# Interface swaps in a minibinder against the CP-type G domain of Genetic interactor of prohibitins 3

The binder covered a largely helical surface of the target, where aromatic and aliphatic side chains formed a hydrophobic patch bordered by charged residues. The target was the CP-type G domain of mitochondrial Genetic interactor of prohibitins 3 from Meyerozyma guilliermondii, and the binder was a three-helix protein of 73 residues.

Target sequence: IESLDAIMTSLPPDAKLVYVISAADFPMSLDSRVFSYRSALEILFVITKCDLLFPTLNLANKYGLPFFQDYFYRKHGVSGENVVLTSGKIDWNIPTLLKNGKIRDNSYLIGSVNSGKSTLLKSMLSVSNKLAAKKQHLSSRERVKLEKEQDRLINSGASTPSDIRALRRKNEQEKNRTGPGASYMPGYTRGTIPYDVDGITMHDVPGFGEN

Starting binder sequence: MTKEELKKLREEIKYVKEQTKEKLRKEGKAKLVKGVETFHDGMLSYADDLYENGEDSEPSETFLEFLEKRANQ

Predicted starting complex, target first:
């Protein structure tokens, strides 16, 4: 398990971040060292597990969202539009998050090991897969098979054989362009896996430790 | 914010707290009820601080202490 500092130094310097934070452990779930590496304008804060603190989505949006937005603004200068509340377990605000344009293509999903990041990613992929199934006329059986494979990959934190082969091809292409001794793909975090989420690429970064 | 607005906000936060506790008990998650109380009591303290010190003030030390103690359990 890497530190936040190790994770952040391994990312591309212009990487846009989606920082996943558990509402259940807030504010200790926010590691403010992240601001040493990126301005608040480069980070979308996705607060998860909000179903543990609010009885309904309406109440989470009405009372929870203004509280988190105000806290982030007063404490860290974060614009309210860069804070969103979700639950990956019961899909609170997940379809809206995918449609509102706040997640940038080639963004990096970061969070501590207990942030709910894996559950959030599974929910986003599930919603994305349902949309794709409608457009491509995938059977229910095909959709379930895809979701099982994605869940297995997310749960293990390990690449599939095809992902490993793809990573090896990238490394070989880089060597061929620059010759022997060429650097490994700069900024690539070990164990980071790209996913297609509703037409954009999100990079799932390994969870960091709370040190 | 006015004194009347603060009173309404406090009543609404208390309502949300009790509804959340009831939901968790019905779901068999009674172990989380104390944490929910701590979080929402912190929100009440934060609302009081905003009223007393204006919207530009920092969260009160009381609210921050509650959250830090909860997180260090």
């Amino acid at each position: 398990i890497e530190s936040l500092d190790a994770i952040m130094t391994s990312l591309p310097p212009d990487a846009k971040l989606v920082y996943v934070i558990s509402a259940a452990d807030f504010p200790m779930s926010l590691d403010s060292r992240v601001f040493s590496y990126r301005s608040a304008l480069e980070i979308l804060f996705v607060i998860t597990k909000c179903d543990l603190l609010f009885p309904t989505l309406n109440l989470a949006n009405k009372y929870g969202l203004p509280f988190f937005q105000d806290y982030f603004y007063r404490k860290h200068g974060v614009s309210g539009e860069n804070v969103v509340l979700t639950s990956g377990k019961i899909d609170w605000n997940i379809p809206t998050l995918l449609k509102n344009g706040k997640i940038r293509d080639n963004s990096y999903l970061i969070g501590s090991v207990n942030s709910g990041k894996s559950t959030l990613l599974k929910s986003m992929l599930s919603v994305s897969n349902k949309l794709a199934a409608k457009k491509q006329h995938l059977s229910s059986r095909e959709r379930v098979k895809l979701e099982k494979e994605q869940d297995r990959l997310i749960n293990s934190g390990a690449s599939t054989p095809s992902d490993i082969r793809a990573l090896r091809r990238k490394n070989e292409q880089e060597k061929n362009r620059t010759g022997p001794g060429a650097s490994y793909m700069p900024g690539y975090t070990r164990g980071t896996i790209p996913y297609d989420v509703d037409g954009i690429t999100m990079h799932d970064v390994p969870g960091f430790g709370e040190n | 914010m006015t004194k009347e607005e603060l009173k309404k906000l406090r009543e609404e936060i208390k309502y949300v707290k009790e509804q959340t506790k009831e939901k968790l008990r019905k779901e068999g998650k009674a172990k989380l009820v104390k944490g929910v109380e701590t979080f929402h009591d912190g929100m009440l303290s934060y609302a009081d601080d905003l009223y007393e010190n204006g919207e530009d003030s920092e969260p009160s030390e009381t609210f921050l202490e509650f959250l830090e103690k909860r997180a260090n359990q």

All structures and binding changes were computed, and none was measured experimentally. Each trial applied several swaps to the running best, initially the starting design, so individual effects could only be inferred. Swaps and position numbers refer to the binder; residues with three-letter names belong to the target unless marked as the binder's.

Trial 1. K23L+F39W+R70I replaced a phenylalanine lying against target Leu53, Phe67 and Phe68, along with a lysine and an arginine that hydrogen-bonded to the backbones of Asp51 and Ala24, respectively. In terms of predicted binding, this was a large step backward. No reliable complex emerged, leaving no contacts to show which swap was responsible.

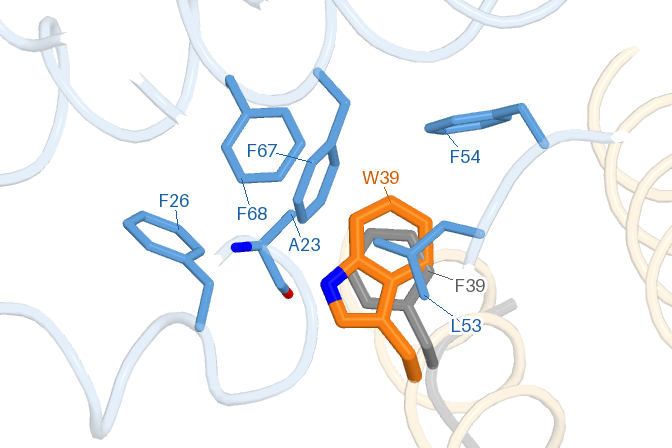
F39W near target Leu53, Phe67 and Phe68, with the old side chain gray, the new one orange and target residues blue. Each close-up shows one of several predicted models, with close polar atoms joined by dashes; the text follows the consensus of the predictions, so the two can differ.

Trial 2. V16W+F39R+M43W altered three hydrophobic contacts: position 16 with target Phe54, Leu59 and Tyr63, position 39 with Leu53, Phe67 and Phe68, and position 43 with Phe67. The swaps were predicted to impair binding severely. The binder could not be placed with confidence, plausibly because a charge and two bulky rings were hard to bury together.

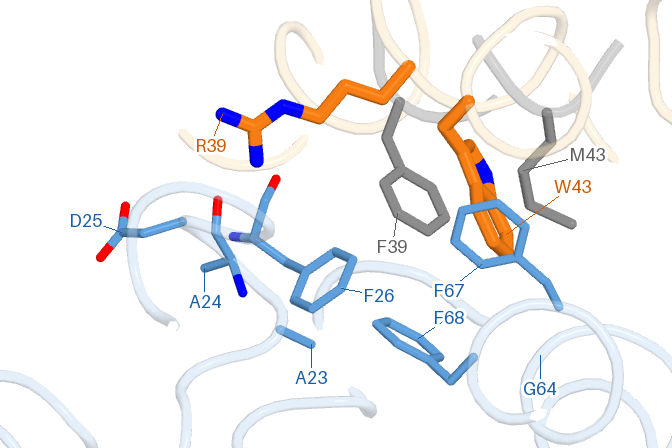
F39R and M43W, overlaid on the earlier pose, near target Phe26, Phe67 and Phe68.

Trial 3. T20S+Y46I+A71K changed a threonine hydrogen-bonded to the backbone of target Leu53, a tyrosine contacting Phe67 and Asp70, and an alanine against Met28. The expected effect was much weaker binding. The binding mode was uncertain; losing the tyrosine's ring and its hydrogen bond to Asp70 may have contributed.

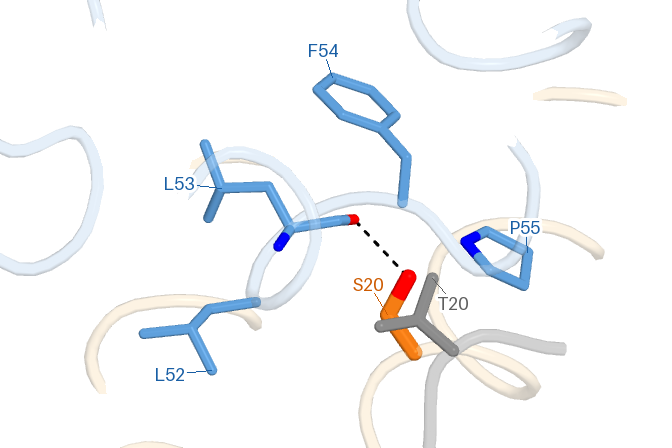
T20S beside target Leu52, Leu53, Phe54 and Pro55.

Trial 4. V16I+G35K+E65K enlarged the valine touching target Phe54, Leu59 and Tyr63 and put lysines at two positions without stable target contacts. Predicted affinity stood above that of the running best, and all three swaps were carried forward. Binder Ile16 kept the valine's partners, while binder Lys35 lay against Ala24 and formed a salt bridge with Asp25; position 65 remained uninvolved. Binder Asp49 also paired with Arg74. The added charge pairing may have outweighed some packing lost elsewhere.

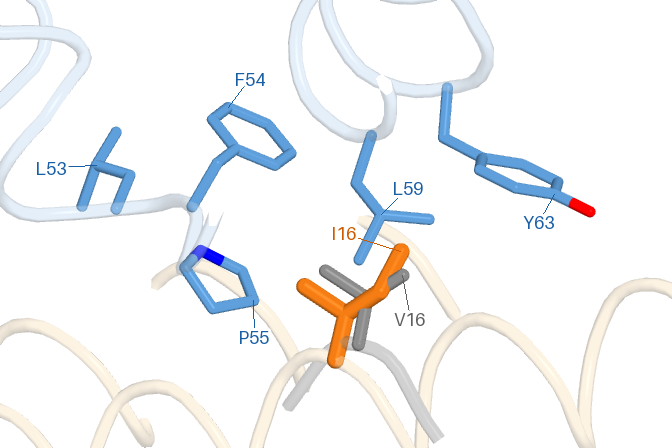
V16I among target Phe54, Leu59 and Tyr63.

Trial 5. E12T+T20Y+L24V replaced a glutamate hydrogen-bonded to target Tyr63, the threonine bonded to the Leu53 backbone, and a leucine grazing Leu52. With these swaps in place, modelled binding fell sharply. No dependable pose was found, perhaps because tyrosine was too large for a site so near the target backbone.

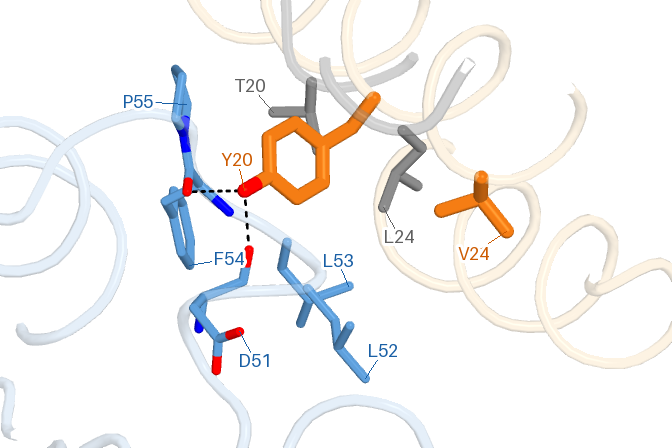
T20Y and L24V beside target Leu52, Leu53 and Phe54.

Trial 6. L9P+L32P+S57T changed leucines resting on target Tyr63 and Leu52 and a loop serine hydrogen-bonded to Arg74. For computed binding, this was a major setback. The complex had no convincing arrangement. Proline lacks the amide hydrogen needed for helical hydrogen bonding, so the binder's first two helices may have been disrupted.

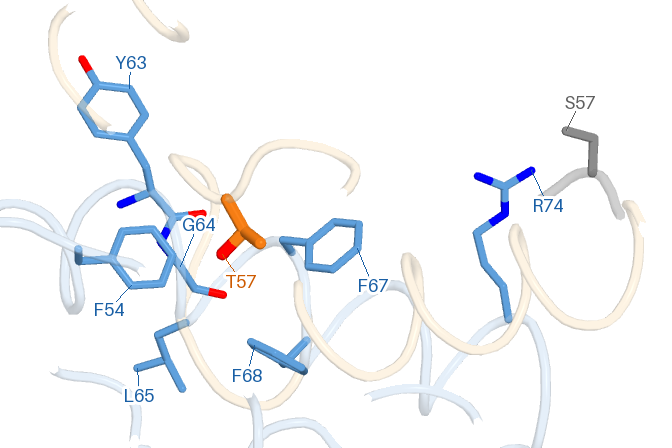
S57T, overlaid on the earlier pose, with target Phe67, Phe68 and Arg74.

Trial 7. Q19M+K35E+S57A replaced a glutamine against target Pro55, the lysine paired with Asp25, and the serine bonded to Arg74. According to the prediction, the set greatly impaired binding. Methionine kept the Pro55 contact, but position 35 lost its salt bridge and position 57 retained only its backbone bond. Placing a negative charge near Asp25 was a likely cost.

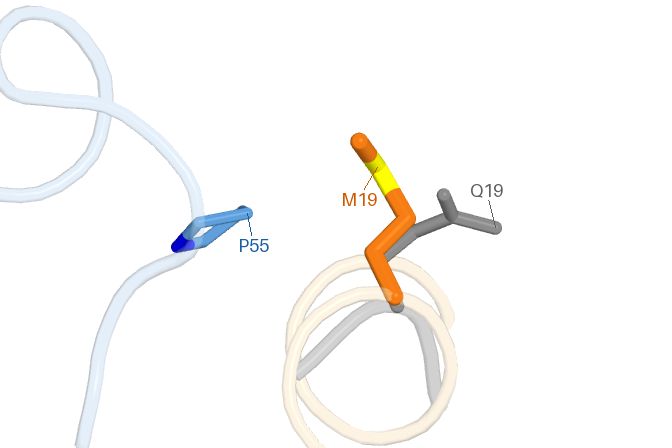
Q19M beside target Pro55.

Trial 8. V36A+S45A+S60A put alanine in place of a valine that brushed target Leu52 and Leu53 and two serines without persistent contacts. The predicted effect was much stronger binding, and this variant became the running best. Binder Ala60 now sat against Tyr71. In the first helix, position 15 gained contact with Leu59, position 16 with Pro55, and position 23 with the Phe54 backbone, although the salt bridge to Arg74 was lost elsewhere. Alanine favors helices more than serine or valine does, so steadier helices and closer seating may both have helped.

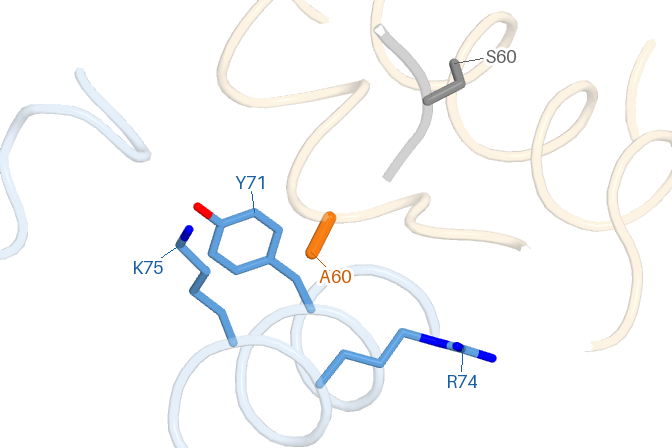
S60A near target Tyr71, Arg74 and Lys75, with the old binder overlaid on the new pose.

Trial 9. Q19Y+F39V+Y46R changed the glutamine on target Pro55, the phenylalanine in the hydrophobic patch, and the tyrosine spanning Phe67, Asp70 and the Tyr71 backbone. Computed affinity stood below that of the running best. Binder Val39 did not reach Phe68, and binder Arg46 formed a salt bridge with Asp70 but lost the bond to Tyr71. The new charge pair apparently could not offset the losses.

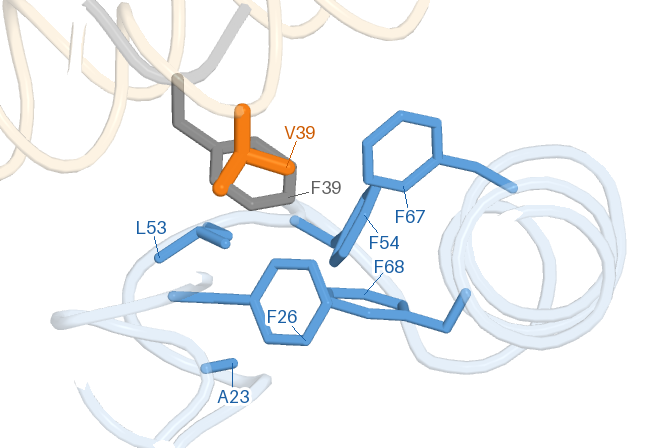
F39V among target Leu53, Phe67 and Phe68.

Trial 10. I16V+K29D+Y46N altered the isoleucine touching target Phe54, Pro55, Leu59 and Tyr63, a lysine near the like-charged Lys89, and the tyrosine on Phe67 and Asp70. With these swaps, predicted binding fell. Binder Val16 lost Pro55 and Tyr63, and binder Asn46 kept only Phe67. Any relief from charge repulsion seemed too small to compensate for the shorter side chains.

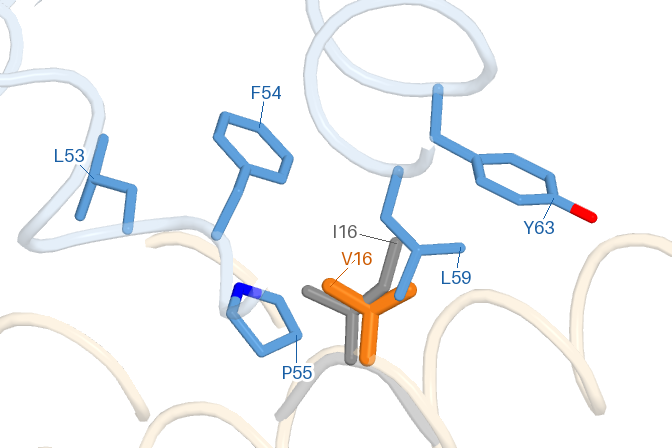
I16V among target Phe54, Pro55, Leu59 and Tyr63.

Trial 11. I16K+A36E+L64R introduced charges at the same isoleucine, an alanine lightly touching target Leu52 and Leu53, and a leucine against Pro27. In terms of modelled binding, this was a long step backward. No trustworthy pose resulted, possibly reflecting the cost of stripping water from charges at positions 16 and 36.

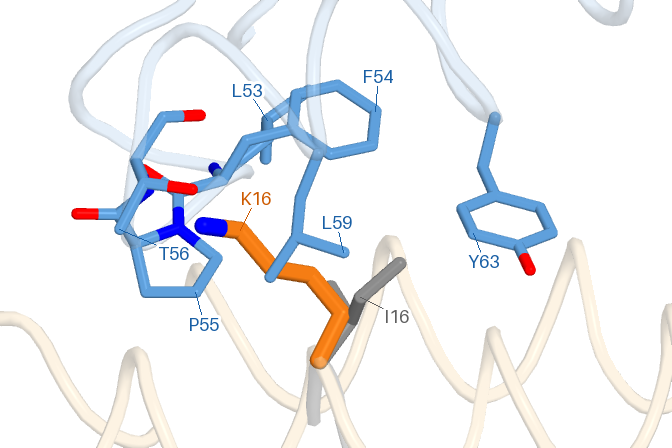
I16K, overlaid on the earlier pose, near target Phe54, Leu59 and Tyr63.

Trial 12. I16F+Y46V+F63L enlarged the isoleucine by target Phe54 and Leu59, shortened the tyrosine on Phe67 and Asp70, and replaced a phenylalanine contacting Phe26, Pro27, Phe67 and Tyr71. The combination was expected to weaken binding greatly. Binder Phe16 kept the isoleucine's partners, but position 46 lost steady contact and position 63 held only Phe67. Removal of the two aromatic rings was the likelier cause.

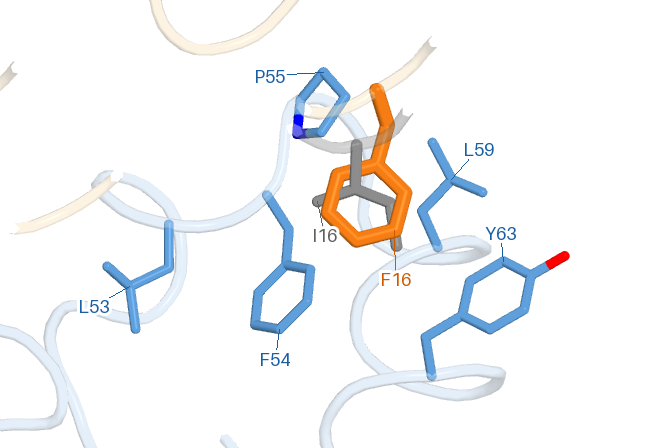
I16F among target Phe54, Pro55, Leu59 and Tyr63.

Trial 13. Y46I+P59T+L67V changed the same tyrosine, a proline against target Arg74, and a leucine touching Pro27 and Met28. The computed effect was far weaker binding. Binder Thr59 gained hydrogen bonds to Asp70 and Arg74, but position 46 retained only Phe67 and position 67 lost Met28. The new polar bonds, which compete with water, were probably poor compensation.

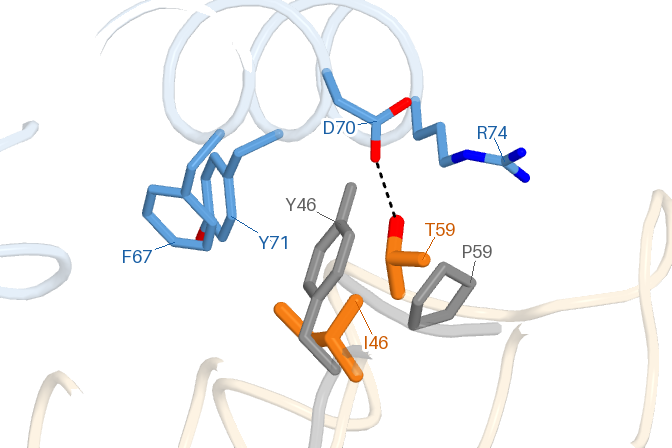
Y46I and P59T near target Phe67, Asp70, Tyr71 and Arg74.

Trial 14. L24Q+F63L+E68F replaced a leucine on target Leu52, the phenylalanine reaching from Phe26 to Tyr71, and a glutamate against Met28. Predicted affinity stood far below that of the running best. The binder adopted a different pose, with positions 24 and 68 disengaged and binder Leu63 against Phe54, Tyr63 and Phe67. The original side chains may have helped fix its orientation.

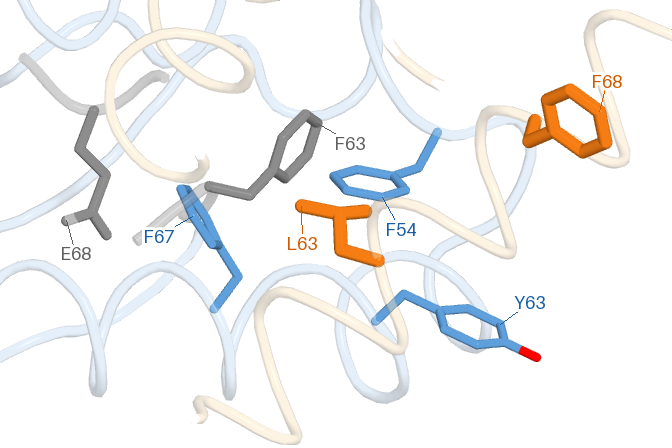
F63L and E68F with target Phe54, Tyr63 and Phe67, the old binder overlaid on the new pose.

Trial 15. E12D+L50D+L64K changed a glutamate against target Tyr63, a leucine just reaching Arg74, and the leucine on Pro27. With these swaps in place, modelled binding stayed about level, and the running best was retained. Binder Asp12 hydrogen-bonded to Tyr63 and binder Asp50 paired with Arg74. Binder Lys64 kept the Pro27 contact but approached Lys75, so repulsion may have cancelled the gains.

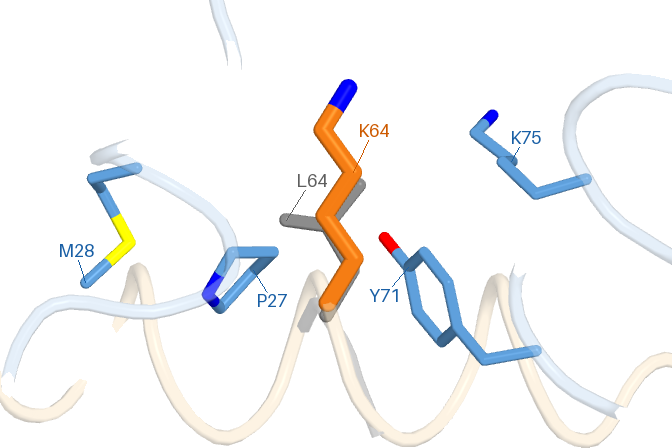
L64K near target Pro27, Met28, Tyr71 and Lys75.

Trial 16. H40R+Y46V+E68L replaced a histidine hydrogen-bonded to the backbone of target Leu53, the tyrosine on Phe67 and Asp70, and the glutamate on Met28. For predicted binding, this was a large step backward. The pose changed, positions 40 and 68 lost their contacts, and binder Val46 touched only Phe67. Removing hydrogen bonds at two points along the second helix may have let it shift.

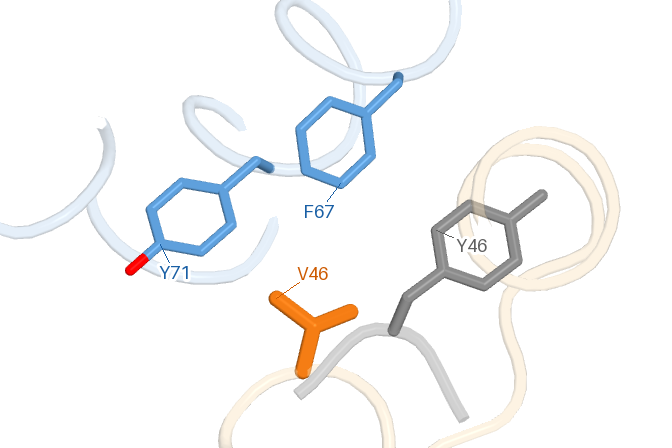
Y46V near target Phe67 and Tyr71, with the old binder overlaid on the new pose.

Trial 17. K23L+Y46W+F63M changed the lysine bonded to the backbones of target Asp51 and Phe54 and two aromatic residues that both contacted Phe67 and Tyr71. The swaps were predicted to impair binding. Binder Trp46 preserved the Phe67 contact and the Asp70 hydrogen bond, but position 23 kept only Pro55, and binder Met63 merely skimmed Phe67 and Tyr71. Lost backbone bonds and looser packing could both have contributed.

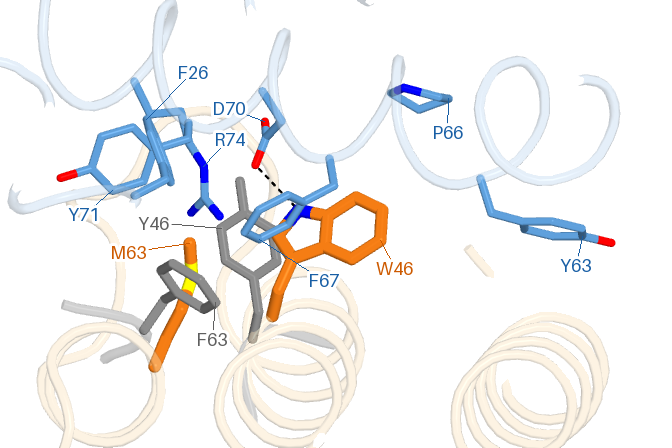
Y46W and F63M near target Phe26, Phe67, Asp70 and Tyr71.

Trial 18. F39W+H40I+L67M altered the phenylalanine on target Leu53, Phe67 and Phe68, the histidine bonded to Leu53, and the leucine on Pro27 and Met28. Expected binding became neither appreciably stronger nor weaker, and the swaps were not kept. Binder Trp39 preserved its predecessor's contacts and added hydrogen bonds to the Ala23 and Phe26 backbones, perhaps balancing the bond lost at position 40. Methionine kept both of the leucine's partners. Tryptophan thus fitted here, suggesting that it did not alone explain trial 1.

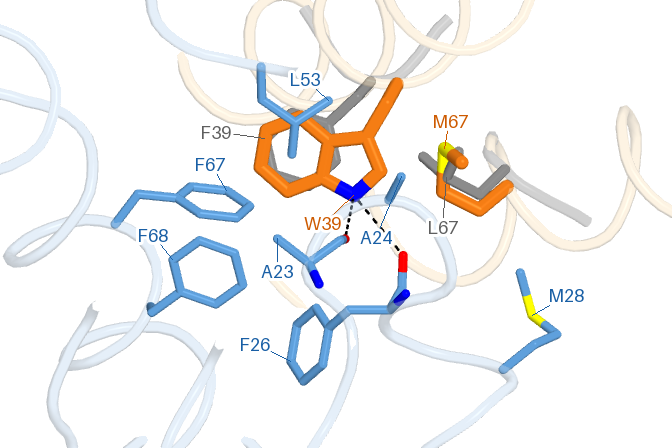
F39W and L67M near target Ala23, Phe26, Met28, Leu53 and Phe67.

The best design overall came from trial 8 and carried V16I+G35K+V36A+S45A+S60A+E65K. Its interface was modelled with confidence, and its predicted binding was far better than that of the starting design.

Final binder sequence: MTKEELKKLREEIKYIKEQTKEKLRKEGKAKLVKKAETFHDGMLAYADDLYENGEDSEPAETFLKFLEKRANQ

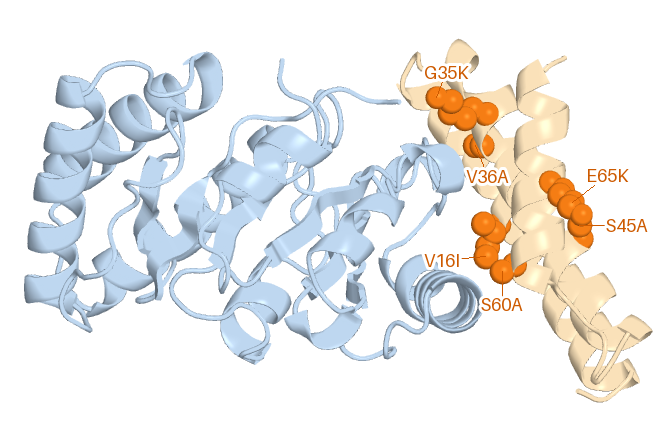
The final complex, with the target pale blue, the binder pale orange and side chains that differ from the start as orange spheres.

The predictions favored a hydrophobic interface built on binder Ile16, against target Phe54, Pro55, Leu59 and Tyr63, and on aromatic residues at positions 39, 46 and 63 around target Phe67. Position 39 accommodated phenylalanine or, in one combination, tryptophan. Every variant lacking binder Tyr46 or Phe63 fared worse, although neither was changed alone. Leucine or methionine at position 67 covered target Pro27 and Met28, and alanines at positions 36, 45 and 60 were favored as a group.

Around this core, the favored design paired binder Lys35 with target Asp25 and hydrogen-bonded to the target backbone through positions 20, 23 and 40. The predictions disfavored combinations that put charges at positions 16, 36 or 39, an acid at 35, a bulky ring at 20, valine or isoleucine at 46, or prolines at the helical positions 9 and 32.